The target is an SH3 domain-containing protein from Hyphomicrobiales.

Target sequence: MKFVTLCAAAMLASTLYASGPAAAQALDPWCEQQARLTCGDRDGVLSMTDCSSEPDFWSGIPNECVGDLQTMVEMEREAGVASGSASQPAGTMLGFSYGGILREGPGMDFRRIASLRDGDEIEILEDTGIWFDGYKWFRVATARGTGFHWGGIFCHEGGASVDGILSSCN

Starting minibinder sequence: MLRFIGNPKNIKFENIREMAIAIVEAAGFEPSEIDILISERDGAFELYDEKNKFRIYTKDFEEFLRRLREYLRELLRRLQ

A model of the two together, with the target as the first chain:
């Protein structure tokens, strides 16, 4: 049964999408290199999730790499890869969106994923460090997808102000 | 109908527009049923409801969001 090696066949081969390295093509090697340079992982030992947890990481990433890196981080999270890393959801902040646009990257030039509704619950995953018009872009998880949301259109649960977010929800 | 006049490349106005439409639709209305003008010019924001003689005008984005959300929610509640 494990011989389902086949697998090569199953996804991959390519013929092939599966011509061997199809899975390895989830992230362009140049984009992986840019991420590791940005987070300082010279030895290549961090997961992309751990690497991306460095402060201001997303502001140092070339725009053409953001979507692929976000996809890789999401895949690692779903697979549990970050379990041995410093990244830890315990510091994740909750909030509510007032609506507006969820995007594939931290800027107005990135494609829209969804329009959120006023009161949509969000999980504020990461501060990108990218300021725009008085607020920052944040990576957020929502029922409509995971992506980037502008801090001027959501609040966070908590008593203290958070740089780059419009307000607390309280 | 719900109308928007302003710079579509202003991120504040773009998100105000998306938010206002989402609030109206979540309450079960079509934008065409709501007779409100929302506008932006030179960083000032305005909501105008001629039927109910109500107006919000401010350059303070956070104030505008708060007052807009409060007004729309109350207006839509009364229409239901």
């Amino acid at each position: 049964m494990k011989f389902v090696t086949l697998c090569a066949a199953a996804m991959l081969a390519s013929t092939l999408y599966a011509s061997g390295p199809a899975a390895a093509q989830a992230l362009d090697p140049w984009c992986e290199q840019q991420a590791r340079l940005t987070c300082g992982d010279r030895d290549g030992v961090l997961s992309m999730t751990d690497c991306s947890s460095e402060p201001d990481f997303w502001s140092g990433i070339p725009n053409e790499c953001v979507g692929d890196l976000q996809t890789m981080v999401e895949m690692e999270r779903e697979a549990g890869v970050a379990s041995g890393s410093a990244s830890q959801p315990a510091g994740t902040m909750l909030g509510f969106s007032y609506g507006g646009i969820l995007r594939e990257g931290p800027g107005m030039d990135f494609r829209r994923i969804a329009s959120l509704r006023d009161g949509d619950e969000i999980e504020i995953l990461e501060d990108t460090g990218i300021w725009f018009d008085g607020y920052k872009w944040f990576r957020v998880a929502t029922a409509r997808g995971t992506g980037f949301h502008w801090g001027g259109i959501f609040c966070h649960e908590g008593g203290a102000s958070v740089d780059g977010i419009l307000s607390s929800c309280n | 109908m719900l109308r928007f006049i302003g710079n579509p490349k202003n991120i504040k106005f773009e998100n105000i527009r998306e938010m206002a439409i989402a609030i109206v639709e979540a309450a079960g209305f079509e934008p065409s049923e709501i007779d409100i003008l929302i506008s932006e010019r030179d960083g000032a924001f305005e909501l105008y409801d001629e039927k109910n003689k109500f107006r919000i005008y401010t350059k303070d984005f956070e104030e505008f969001l708060r007052r807009l959300r409060e007004y729309l929610r109350e207006l839509l509640r009364r229409l239901q």

All structures and outcomes described here are computed predictions, plausible but untested by experiment.

The first variant makes the swap F61D in helix 2 of the binder, where the phenylalanine lies against the target's Y135, W150, G152 and L166. It ranks far worse than the starting design, which remains the running best. No reliable binding pose emerges, probably because a small, charged aspartate is a poor substitute for a ring in this largely nonpolar pocket.

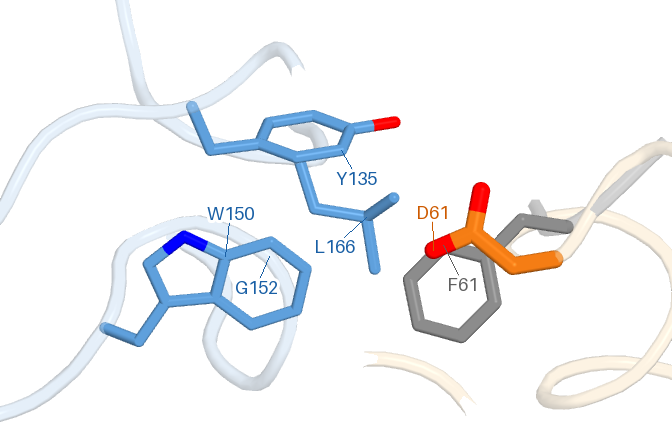
F61D is overlaid on the earlier pose, with the old side chain in gray, the new one in orange, and target residues Y135, W150, G152 and L166 in blue. These views use one predicted model apiece and draw its polar contacts as dashes; some don't hold up in repeat predictions, and the text doesn't count them.

N15I and I23V change helix 1 together. The binder's N15 hydrogen-bonds to the backbone of target I101 and touches I153, while its I23 rests against target D118. The predicted effect is strongly negative, and the binder's placement becomes uncertain. Branched isoleucine cannot make that hydrogen bond and may crowd the site, although the shorter valine could also contribute.

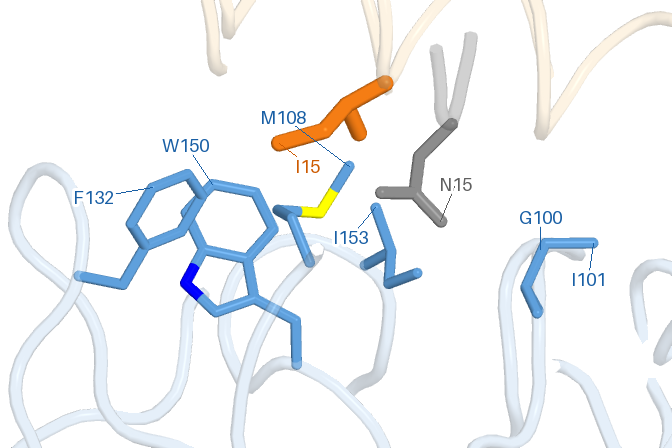
N15I is shown among target residues G100, I101, M108, F132, W150 and I153.

The next variant pairs N15E with K12L. Besides altering the binder's contact with target I101 and I153, it replaces a lysine that lies against target W150 and forms a salt bridge with D133. The pair is expected to reduce affinity. There is no dependable pose to inspect, but leucine cannot keep the salt bridge, and glutamate may be too large or too charged for position 15.

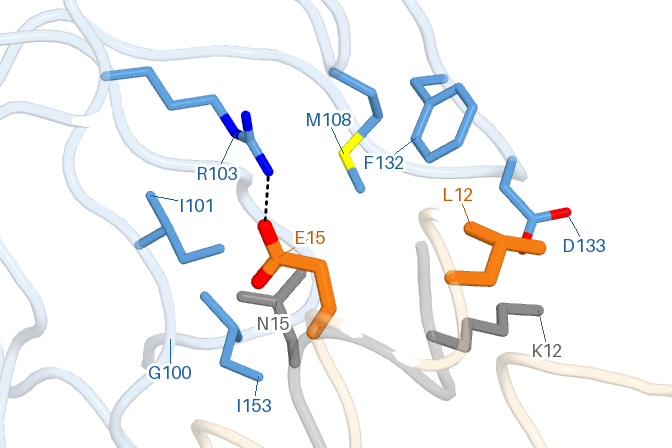
N15E and K12L appear with target residues including I101, R103, D133 and I153.

E62D shortens a helix 2 glutamate that touches the target's L166. This variant ranks far worse and has no well-defined pose. Since the charge is unchanged, lost reach or aspartate's weaker preference for helices may be responsible, though the original contact hardly explains so large an effect.

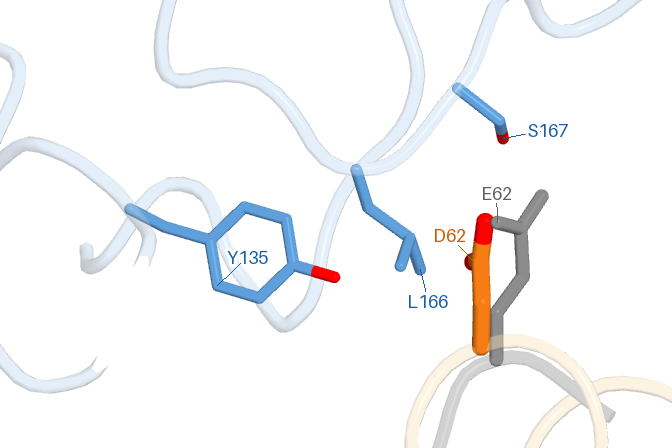
E62D is drawn beside target residues Y135, L166 and S167.

In helix 1, E14L replaces a glutamate that leans on the target's I101 and forms a salt bridge with its R103. The swap is expected to reduce affinity sharply, and the binder cannot be placed with confidence. Leucine could plausibly still cover I101, so the missing charge pair is the likelier cause.

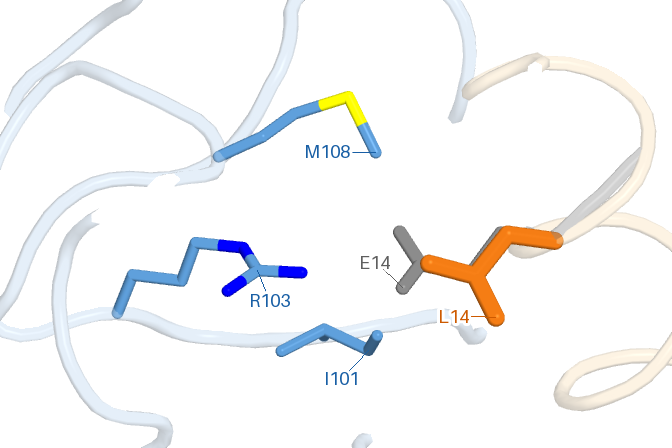
E14L is laid onto the earlier pose, near target residues I101, R103 and M108.

Still working from the starting design, another variant combines F61Y and L68S in helix 2. F61 occupies the pocket of target Y135, W150, G152 and L166, whereas L68 has no consistent contact with the target. The predicted effect is positive, and both swaps enter the running best. Y61 no longer touches L166, but it keeps the other contacts and adds a hydrogen bond to the G152 backbone. S68 stays out of contact, while the binder's L65 and R69 gain packing against target Y98 and D118, respectively. A hydroxyl that anchors the ring is a reasonable explanation, but this variant does not separate the two swaps.

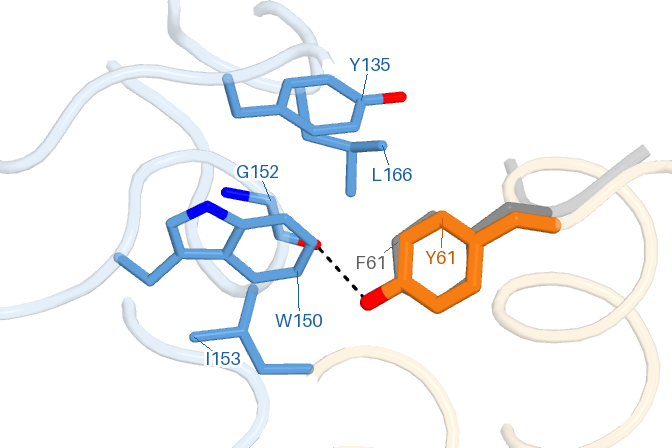
F61Y is shown with target residues Y135, W150, G152, I153 and L166.

M19L and Y61F come next. In helix 1, M19 touches the target's Y98, and in helix 2, Y61 makes the pocket contacts just described. The variant ranks worse, so neither swap is kept. L19 reaches both Y98 and D118 on the target, while F61 retains the ring contacts but loses the bond to G152. This supports a role for the hydroxyl, although M19L may carry its own cost.

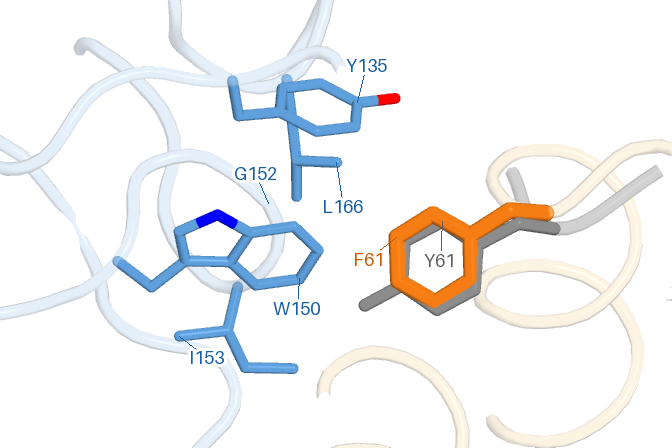
Y61F appears among target residues Y135, W150, G152, I153 and L166.

K12L is now paired with E25N. The binder's K12 contacts target W150 and forms a salt bridge with D133, while E25, farther along helix 1, makes no lasting contact. A large reduction in affinity is expected. L12 keeps W150 but loses D133, and N25 does not engage the target. The broken salt bridge is the most likely cause, though an effect of N25 on the helix cannot be excluded.

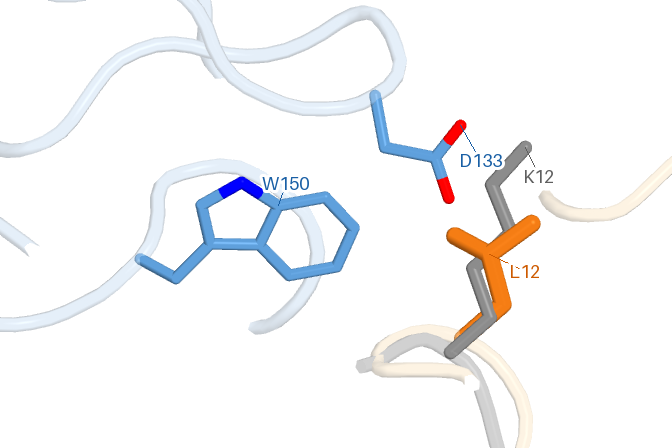
K12L is drawn with target residues D133 and W150.

R69H replaces a helix 2 arginine that lies against the target's Y98 and D118 and forms a salt bridge with the latter. The predicted effect is negative. Histidine still touches both residues, but offers D118 a hydrogen bond in place of the salt bridge. Being shorter and mostly neutral, it is probably a weaker partner for the carboxylate.

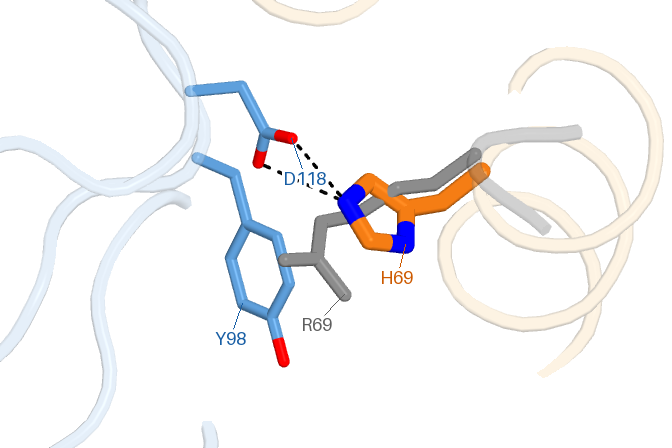
R69H is shown beside target residues Y98 and D118.

A22S and E62K alter both helices. In the running best, A22 only grazes target L116, R117 and D118, and E62 rests on target L166. This variant ranks far better and becomes the running best. S22 settles against R117 and hydrogen-bonds to the backbone of D118, while K62 keeps the L166 contact and adds a hydrogen bond to its backbone. Each swap appears to secure a target loop through its main chain, and either or both may account for the gain.

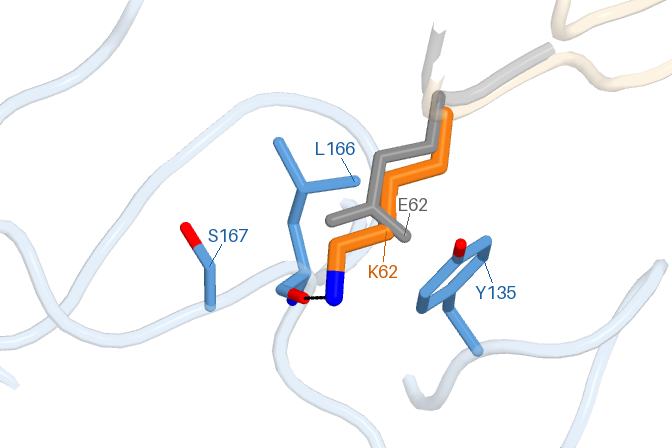
E62K appears with target residues Y135, L166 and S167.

N15A trims a helix 1 asparagine that, in the current running best, touches target I153 but no longer shows its hydrogen bond to I101. The swap is expected to enhance affinity and is carried forward. Alanine keeps the I153 contact, favors a helix and may spare the cost of burying an unpaired amide. Together with the earlier isoleucine and glutamate variants, this suggests a site best suited to a small side chain.

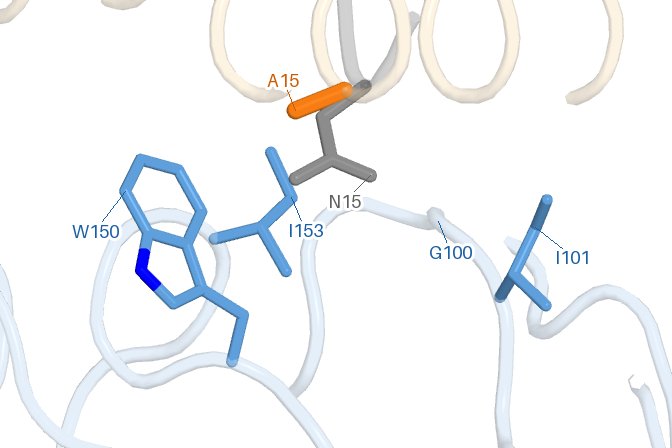
N15A is shown among target residues G100, I101, W150 and I153.

I11V and K12N change neighbors in helix 1. I11 nestles among the target's M108, F132, D133, W137 and W150, and K12 touches W150 while pairing with the charge of D133. Here the predicted effect is strongly negative. V11 loses W137, and N12 loses W150 and holds D133 by a hydrogen bond alone. Both side chains seem too short for their sites, and the lost positive charge may add to the penalty.

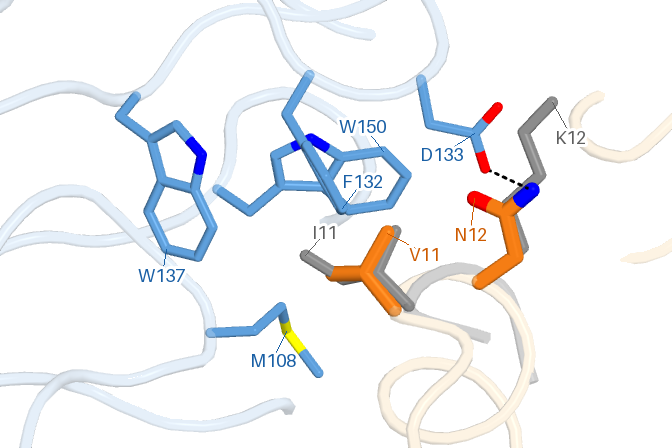
I11V and K12N are drawn with target residues M108, F132, D133, W137 and W150.

Another variant combines I11A, in the same cluster, with E14H, which replaces the binder's partner for target I101 and R103. It ranks far worse than the running best. A11 no longer reaches target M108 or W137. H14 touches M108 but gives up I101 and the R103 salt bridge, and the binder's E18 loses its hydrogen bond to target S115. Although binder Y61 regains target L166, that apparently cannot offset the thinner packing and lost polar contacts.

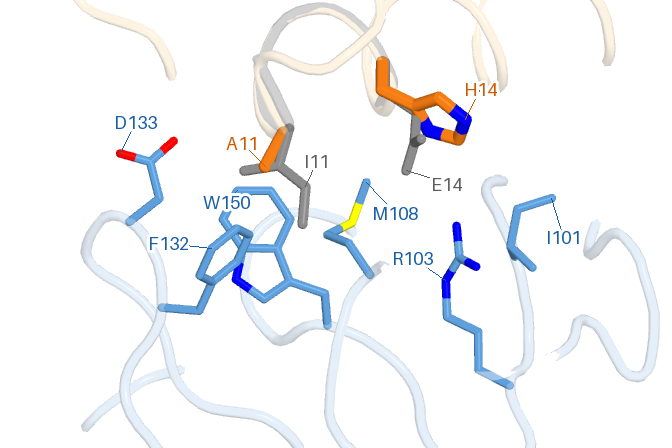
I11A and E14H are shown with the old binder laid onto the new pose, near target residues including I101, R103, M108 and W150.

N10H changes a binder loop residue that only brushes the target's M108 and D133. The predicted effect is about neutral, and the running best keeps N10. Histidine forms a hydrogen bond with D133, but at the edge of the interface this may be worth little more than the bonds to water it replaces.

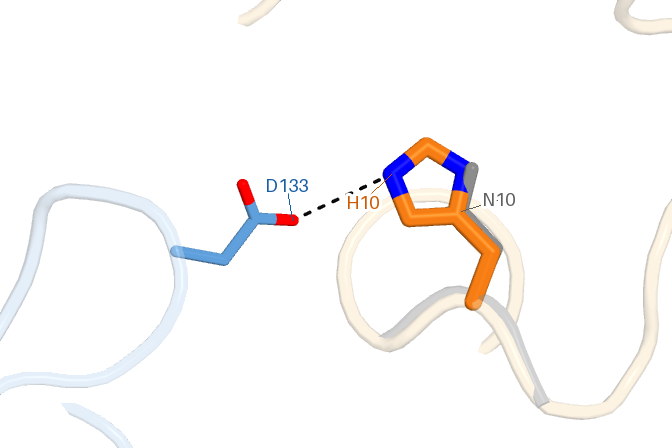
N10H is drawn beside target residue D133.

L65K and R69A both fall in helix 2. L65 sits against target Y98 and I153, while R69 touches Y98 and forms a salt bridge with target D118. The pair is expected to reduce affinity greatly and is not kept. No trustworthy pose results. Placing a charge on a nonpolar patch and removing a salt bridge could each be costly, and their shares cannot be separated.

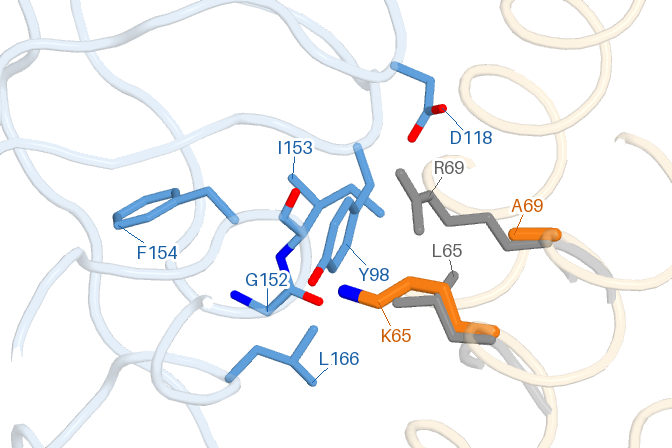
L65K and R69A are overlaid on the earlier pose, with target residues including Y98, D118 and I153.

The best design overall carries N15A, A22S, F61Y, E62K and L68S. It ranks far better than the starting design, and its interface is predicted with confidence.

Final sequence: MLRFIGNPKNIKFEAIREMAISIVEAAGFEPSEIDILISERDGAFELYDEKNKFRIYTKDYKEFLRRSREYLRELLRRLQ

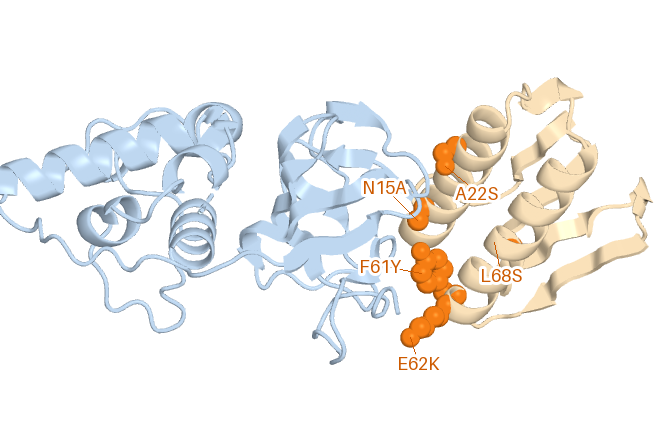
The final complex has the target in pale blue and the binder in pale orange, with side chains that differ from the start as orange spheres.

For this target, the predictions favor two helices with a nonpolar anchor on each. Binder position 11 suits an isoleucine, large enough to reach W137 in the target's cluster with M108, F132 and W150. Position 61 suits an aromatic ring against target Y135 and W150, preferably a tyrosine that can bond to the G152 backbone. The binder's M19 and L65 cover target Y98, and position 15 does best with a small alanine against target I153.

Around these contacts, the predictions favor long side chains of complementary charge: binder K12 for target D133, E14 for R103, and R69 for D118. Binder E18 and R73 also pair with target R112 and D118, respectively, though neither is varied. Serine at 22 and lysine at 62, favored as a pair, add hydrogen bonds to the backbone of target loops.

The predictions argue against placing charge at binder positions 61 or 65, shortening 11 or 62, putting bulk at 15, and trading salt bridges for neutral contacts. The cautions at 11, 12, 15 and 65 are less certain, because they rest on variants with paired swaps.